# Mutating a nanobody against a SAM-dependent methyltransferase

The target, a SAM-dependent methyltransferase from Ignavibacteria: MYAPVDKPAFWENKYKTDQANWDTKSYNPVFAELLDNYELIKTGKILIAGCGKGYDAIIAAQKKYKVTAIDFSSTAINYAKQLAIQSNVNIEFLNEDIFTLSDDYSESFDLVYEYTTYCAINPERRKEFARKISSLIKKGGRLIAILFPVDKRESGPPFSIDVQEFYKNFSEYLHLELSNRQINSIKPRKGKEILQIYIKKWSMI

The starting nanobody, numbered sequentially along the chain: QVQLQESGGGLVQAGGSLRLSCAASGSISSNYDMGWYRQAPGKQREFVAISLIEDIIYAGSVKGRFTISRDNAKNTVYLQMNSLEPEDTAVYYCNVNQALRSYWGQGTQVTVSA

Here is the predicted structure of the unmutated complex.
């Protein structure tokens, strides 16, 4: 049921045959609005985890974040690089598997952004993903997660997100700071997205 | 602008129950997200429970003991707290999130004696 999503070739084929139906062809307006308006989100180093064609990475760079964007699809990365040039922004692109990203990146980021990667990976690896993502965040740093799709579909990708499971997986490492379903999702995704912000706290005992 | 007023806190013996209420007023959409956080002396505020319309999340330390519910006609959310433990002692804060803004009440004290 899950085997193809672990392979870059699965995703490469979707891009190369114009079957990237998840591609909204624009940045997520919830993310852009958050970067402007949520007082606890500071400019700094941000990782875009599973950047796809780079739309959200470019918006973050335009808002003066120091952006690293990772995706294991070379087609997606090549498109994102071209779009970054056209947008006159500098982004560090990594054509790599997030699960094997070097430990040199441990605690390197003020922010990590998750959108549509958790629902795209093999569901059996969701705990491993939460551990890896959390390890990349500096103490005092944050995970920005837009959970999608929050529904009850039987198969994927995208595989449905159970909100309690997502919370359980990340709360082992991070503290939930905000959870909000009343957000300005694009029309096709309205009612199926939840914004969550987690913070990586220093030990306080 | 949203205003929140908590009530229902107090002193209770371990094993006892309390029901907290939070009434929301002001400019609130019909489908707001409402929840509870708590802060013990000398600790940072921590998540307790949130109602996200069709989804409910509980912190692991309260799951099975606490129940969140809401009365949309009164713009009110409740936290039923059963099997209370001394570690539940904290100021409990109501929270509403709407349009990327967080609104907080003034808090209600819950004290659980051994």
């Amino acid at each position: 049921m899950y085997a193809p999503v672990d392979k870059p070739a699965f995703w490469e084929n979707k891009y190369k045959t114009d079957q990237a139906n998840w591609d909204t062809k624009s940045y997520n307006p919830v993310f852009a609005e958050l970067l402007d308006n949520y007082e606890l989100i500071k400019t700094g180093k941000i990782l875009i985890a599973g950047c796809g064609k780079g739309y959200d990475a470019i918006i973050a760079a335009q808002k003066k974040y120091k952006v690293t964007a990772i995706d294991f699809s070379s087609t997606a990365i090549n498109y994102a690089k071209q779009l970054a040039i056209q947008s006159n922004v500098n982004i560090e692109f990594l054509n790599e598997d997030i699960f094997t990203l070097s430990d040199d990146y441990s605690e390197s980021f003020d922010l990590v952004y998750e959108y549509t990667t958790y629902c795209a990976i093999n569901p059996e690896r969701r705990k491993e993903f939460a551990r890896k993502i959390s390890s990349l965040i500096k103490k005092g740093g944050r995970l920005i997660a837009i959970l999608f799709p929050v529904d009850k579909r039987e198969s994927g990708p995208p595989f449905s997100i159970d909100v309690q499971e997502f919370y359980k997986n990340f709360s082992e490492y991070l503290h939930l700071e905000l959870s909000n379903r009343q957000i300005n999702s694009i029309k096709p995704r309205k009612g199926k997205e939840i914004l969550q912000i987690y913070i990586k706290k220093w030990s306080m005992i | 602008q949203v205003q929140l007023q908590e009530s229902g806190g107090g002193l209770v013996q371990a094993g006892g129950s309390l029901r907290l209420s939070c009434a929301a007023s002001g400019s609130i959409s019909s489908n707001y997200d409402m929840g509870w956080y708590r802060q013990a002396p000398g600790k940072q505020r921590e998540f307790v429970a949130i109602s996200l319309i069709e989804d409910i999340i509980y912190a692991g330390s309260v799951k099975g003991r606490f129940t969140i519910s809401r009365d949309n006609a009164k713009n009110t959310v409740y936290l039923q707290m059963n099997s209370l433990e001394p570690e539940d002692t904290a100021v409990y804060y109501c929270n509403v999130n709407q349009a990327l803004r967080s609104y907080w009440g003034q808090g209600t004290q819950v004290t659980v004696s051994a």

All structures and mutation effects here were computed, not measured in experiments.

## 1. D55K

Predicted affinity fell with D55K. In the nanobody's CDR2, D55 had formed a salt bridge with the target's R181 and rested against V163. Lysine lost both contacts and lay against V150 instead. Putting a positive charge where an acid had paired with arginine was the likely problem.

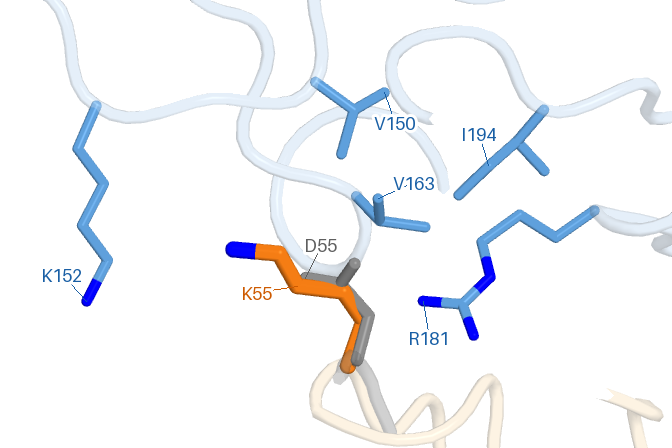
D55K near V150, V163 and R181, with the old side chain in gray, the new one in orange and target residues in blue. These views use one predicted model apiece and draw its polar contacts as dashes; the description keeps to bonds found in a majority of the models.

## 2. A99G

A99G, in CDR3, left the ranking about the same. Alanine had only grazed the target's N180 and Q182, whereas glycine hydrogen-bonded to both through its backbone. The binder's N97 lost contact with target L178, perhaps offsetting the gain. The mutation was not kept.

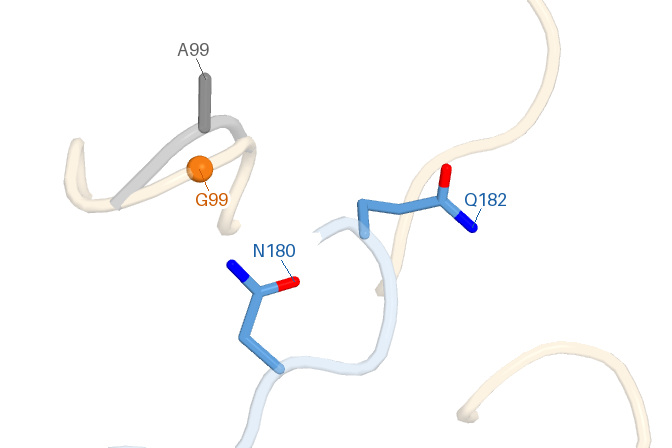
A99G beside the target's N180 and Q182.

## 3. D33W and I50A

Together, D33W and I50A ranked far worse. D33, in CDR1, had hydrogen-bonded to the target backbone at R181 and Q182. Tryptophan gave up those bonds and lay against L176 and S179. In CDR2, shortening I50 removed its contact with target S179. Either loss could have mattered.

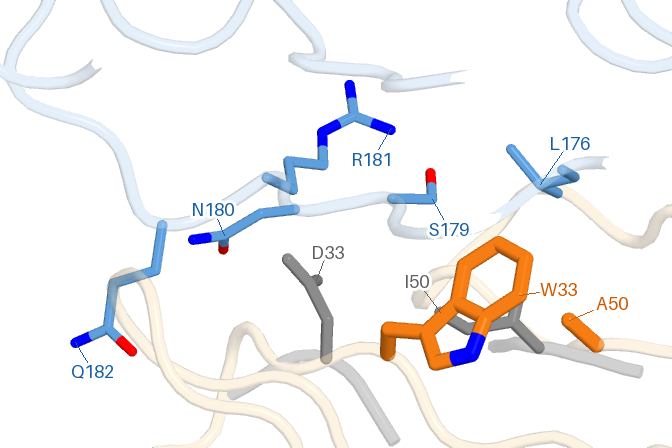
D33W and I50A with the target's L176 and S179 to Q182.

## 4. L100I

L100I made no real difference to predicted affinity. Like leucine, isoleucine at this CDR3 position sat against the target's helical residues E33 and L34, and it also reached N37. The site seemed to accept either aliphatic shape, and the parent sequence stayed as it was.

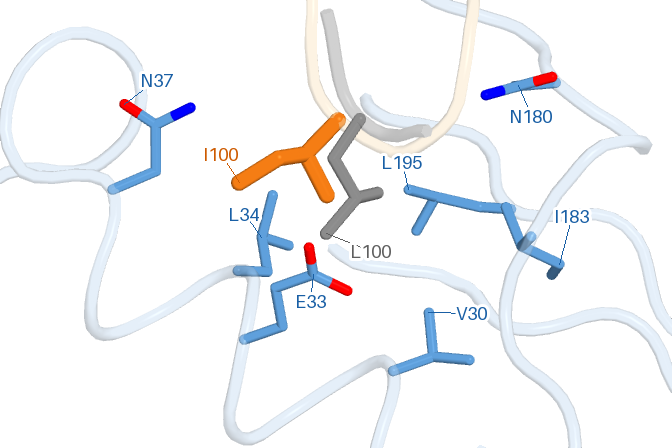
L100I near the target's E33, L34 and N37.

## 5. S29D and D33N

The CDR1 pair S29D and D33N was predicted to bind better and became the parent sequence. D29 hydrogen-bonded to the target's Q182, which serine had hardly reached. N33 kept the bond to the R181 backbone, lost the one to Q182 and added one to N180, plausibly helped by an amide's ability to both donate and accept. The binder's E54 also gained a salt bridge with R181. This step could not divide the credit between the mutations.

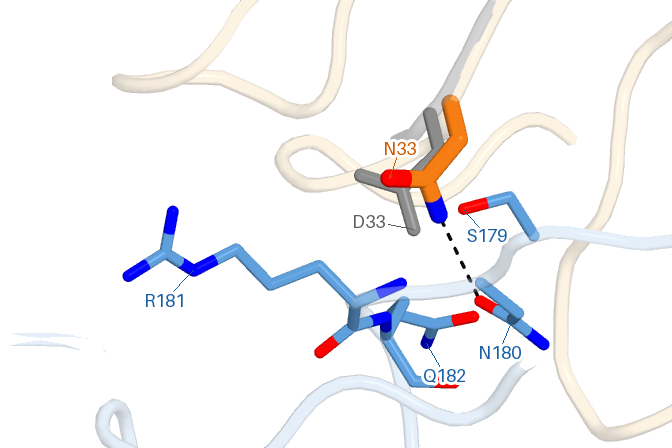
D33N alongside target residues S179 to Q182.

## 6. D29F, N33D, L52I and L100E

The combination of D29F, N33D, L52I and L100E was inferior by the score. The pose shifted, and E100 sat away from the target's E33 and L34, forming a salt bridge with K190. F29 lost hold of target Q182, D33 of N180 and I52 of S179. The new charge pair apparently did not make up for these losses.

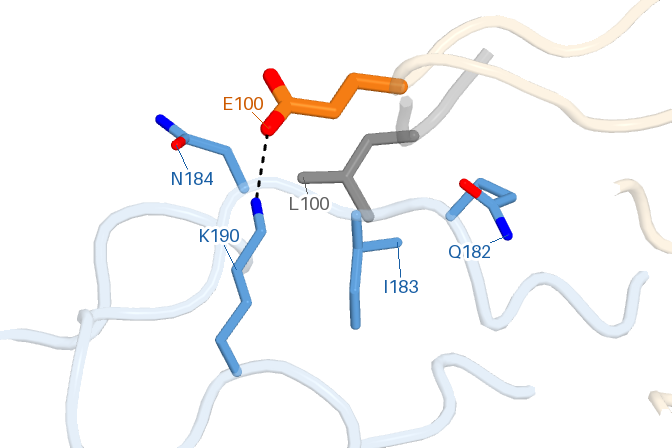
L100E with the target's Q182, I183, N184 and K190, the old binder laid onto the new pose.

## 7. N33L, L52I, I56P and S102A

Predicted affinity fell sharply with N33L, L52I, I56P and S102A. The complex could not be modelled reliably, so there were no new contacts to read. Leucine cannot make the side-chain hydrogen bonds that N33 had made to the target, and proline may have distorted CDR2, but both explanations are guesses.

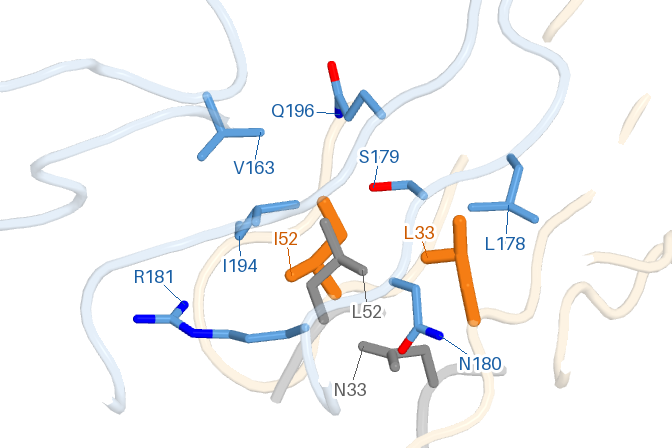
N33L and L52I with target residues including S179, N180, R181 and I194.

## 8. L52Y and L100Y

With L52Y and L100Y, the design ranked far worse. Locally both looked productive: Y52 hydrogen-bonded to the target's S179, while Y100 bonded to E33 and reached V30 and L195. However, the binder's D29 let go of Q182, and N33 lost its bond to the R181 backbone. One or both rings may have been too bulky to let CDR1 sit properly.

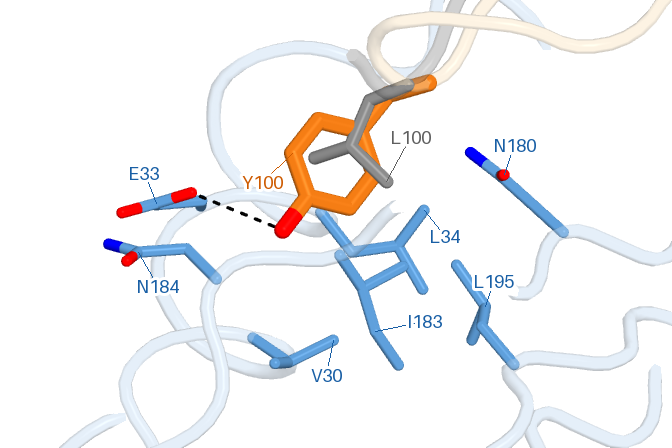
L100Y among the target's V30, E33, L34 and L195.

## 9. I50M, D55N, Y58R and A99L

The variant carrying I50M, D55N, Y58R and A99L was predicted to bind worse. In a shifted pose, M50 lost the target's S179, N55 made a hydrogen bond to R181 in place of the salt bridge, and L99 lost the backbone bond to Q182. R58 still bonded to Q164 through its backbone. The result fitted a preference for an acid at 55 without isolating it.

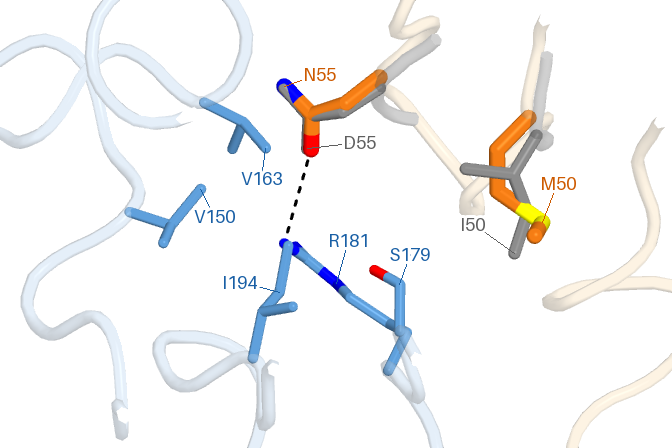
D55N and I50M near the target's V163, S179 and R181.

## 10. D29N

Predicted affinity held roughly steady with D29N, which was not kept. Asparagine made no lasting contact with the target, so the bond from D29 to Q182 seemed to be worth little. That hinted that D33N had been the more useful half of step 5.

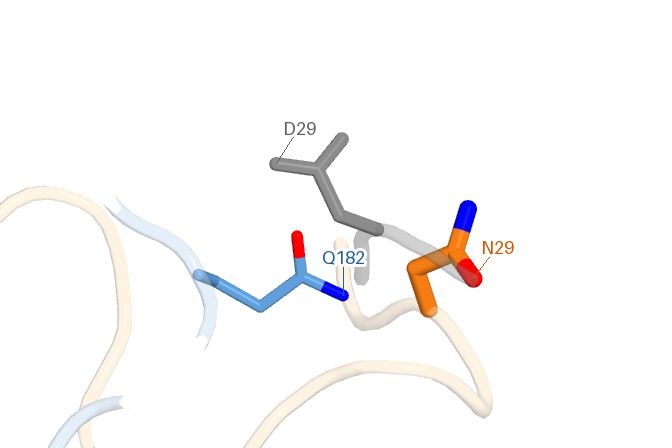
D29N next to the target's Q182.

## 11. N33S

N33S raised predicted affinity and entered the parent sequence. Serine kept the hydrogen bond to the target's R181 backbone but lost the contacts with N180, and the binder's E54 lost its salt bridge. Meanwhile, A99 gained a backbone-to-backbone bond with Q182. The contacts alone did not explain the improvement, though a smaller polar side chain may have let the loops settle closer.

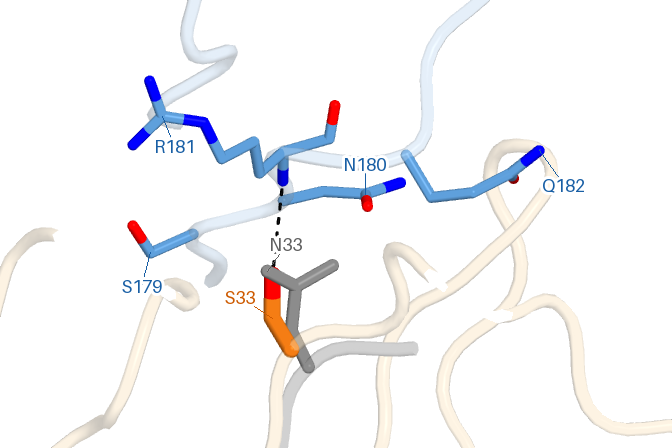
N33S facing target residues S179 to Q182.

## 12. I28L, Y32N, A99G and L100I

The set of I28L, Y32N, A99G and L100I was superior by the score, and all four were carried forward. G99 added a backbone bond to the target's N180, I100 reached N37, and the binder's S33 gained contact with N180, including a backbone bond. In CDR1, L28 made no stable contact and N32 only brushed the target. A99G and L100I had each been neutral in the starting design, so the gain may have come from the CDR1 mutations or from the new combination.

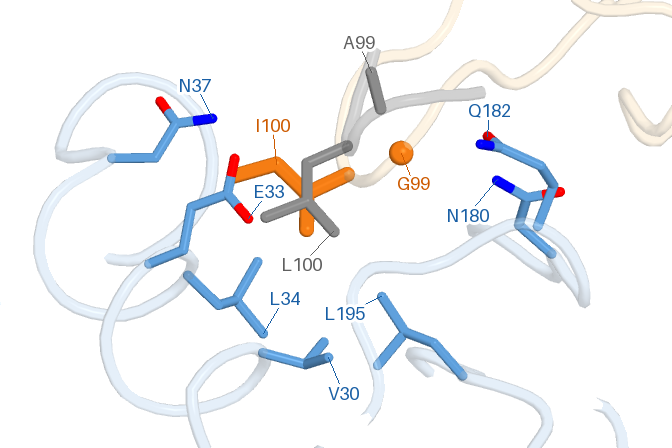
L100I and A99G with the target's E33, L34, N37, N180 and Q182.

## 13. I57A and I100L

Combining I57A with I100L lowered predicted affinity. In CDR2, I57 had covered the target's helical residues V163 and Y167, whereas alanine touched only Q164. The binder's S33 and Y37 also lost hydrogen bonds. Since L100 kept the contacts of I100, and the two had ranked alike in step 4, lost hydrophobic packing at 57 was the likelier cause.

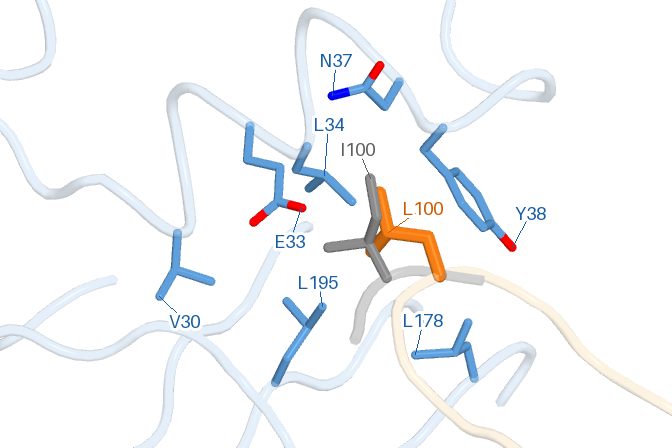
I100L near the target's E33, L34 and N37.

## 14. S102H

The ranking barely moved with S102H, and the parent sequence was retained. Histidine at this CDR3 position leaned on the target's L178, which serine had scarcely met. That may have been balanced by the binder's S33 and L52 each losing a contact with N180.

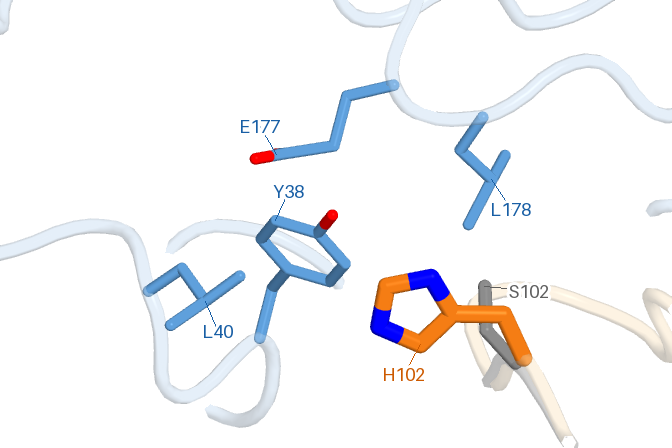
S102H near the target's E177 and L178.

## 15. N32Y and S33Q

N32Y with S33Q was predicted to bind far worse. S33 had hydrogen-bonded to the target's N180 and to the backbone at S179 and R181, but glutamine merely rested against N180. Y32 made no lasting contact and had been present in earlier parent sequences. Suspicion therefore fell on glutamine, which is polar but probably too long for this spot.

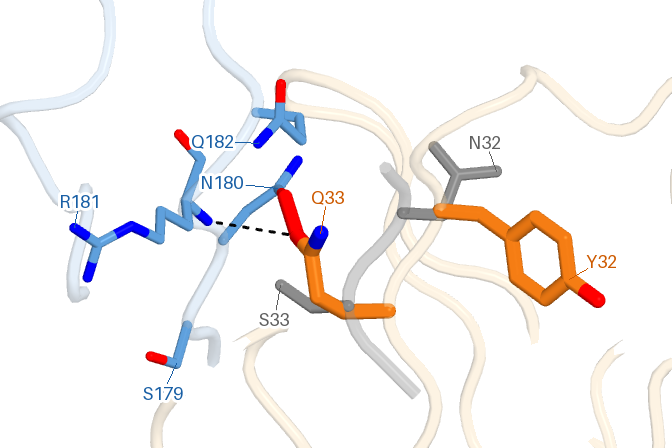
S33Q and N32Y beside target residues S179 to Q182.

## 16. S33M

On its own, S33M caused a large drop in predicted affinity. Methionine touched the target's N180 but made none of serine's hydrogen bonds, and the binder's G99 lost its backbone pairing with Q182. Along with the tryptophan, leucine and glutamine variants, this suggested that position 33 needed to be both short and polar.

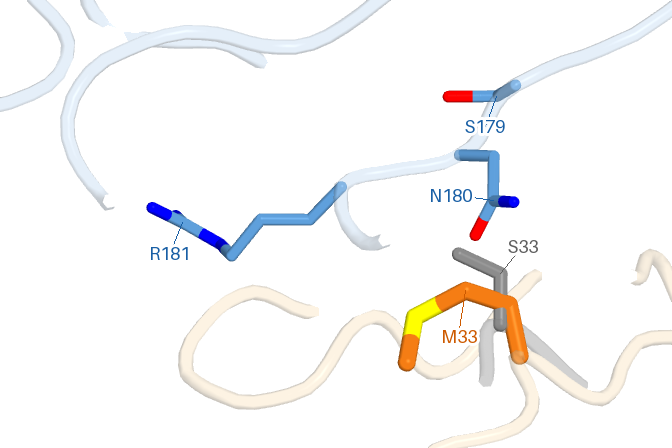
S33M against the target's S179, N180 and R181.

## 17. I50L and I57F

The design with I50L and I57F ranked far worse. L50 still met the target's S179, and F57 added Q164 to the contacts with V163 and Y167. Elsewhere, the binder's D29, S33 and Q44 lost packing, while N31 and N32 gained hydrogen bonds. Altered side-chain shapes may have disturbed the fit, but the contacts did not clearly account for so large a fall.

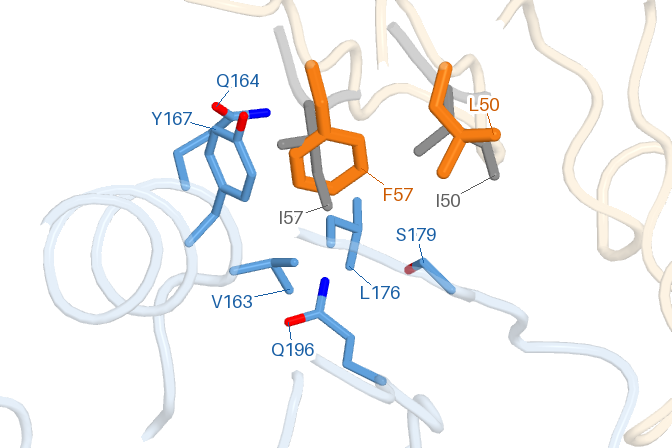
I57F and I50L with the target's V163, Q164, Y167 and S179.

## 18. I57V and R101S

I57V and R101S left predicted affinity about level and were not kept. Unlike alanine, valine still covered the target's V163 and Y167, so a branched aliphatic side chain seemed sufficient. In CDR3, R101 had only skimmed target N37 and E39, and serine lost that slight contact at no evident cost.

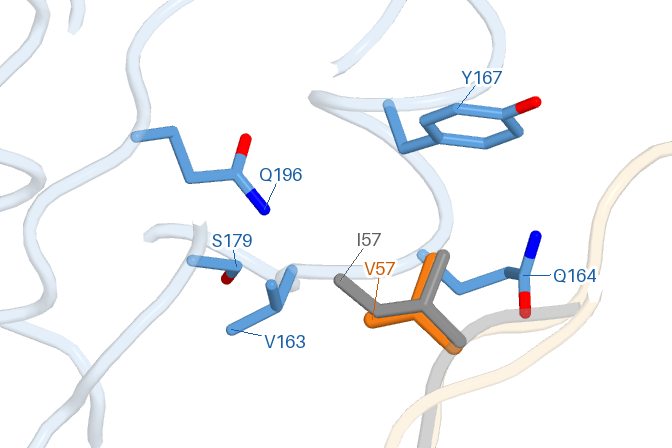
I57V against the target's V163, Q164 and Y167.

## The best design and what the target wants

The best design came from step 12 and carried I28L, S29D, Y32N, D33S, A99G and L100I. It ranked far better than the start, and its interface was modelled with confidence.

Its sequence: QVQLQESGGGLVQAGGSLRLSCAASGSLDSNNSMGWYRQAPGKQREFVAISLIEDIIYAGSVKGRFTISRDNAKNTVYLQMNSLEPEDTAVYYCNVNQGIRSYWGQGTQVTVSA

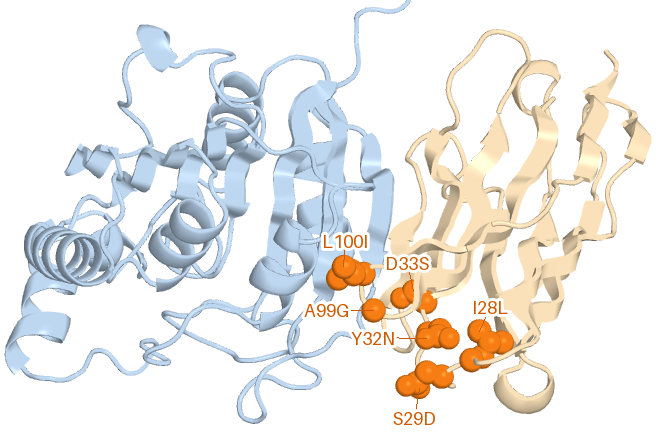
The final complex, with the target in pale blue, the binder in pale orange and side chains that differ from the start as orange spheres.

The predicted interface centered on the target's S179 to Q182, a stretch running from strand into loop that offered hydrogen bonds, many through its backbone. The binder's S33, N97 and G99 engaged it. The predictions favored a short polar residue at 33, with serine the best of those tried, and accepted glycine or alanine at 99.

Around that center, they favored an acid at binder position 55 to pair with target R181, and moderate aliphatic side chains elsewhere: isoleucine or valine at 57 against V163 and Y167, and isoleucine or leucine at 100 against E33 and L34. The binder's I50 and L52 lay against S179, and every variant replacing them ranked worse, though always with other mutations present. Framework residues Y37, Q44, R45 and F47 also touched the target but were never varied. Positions 29, 101 and 102 tolerated some substitutions.

The predictions argued most directly against a long side chain at 33 and a positive charge at 55. Evidence from combined mutations also counted against alanine at 57 and aromatic rings at 52, 57 or 100. Extra contacts from a larger side chain were a poor guide, as they often came with losses along the target's N180 to Q182.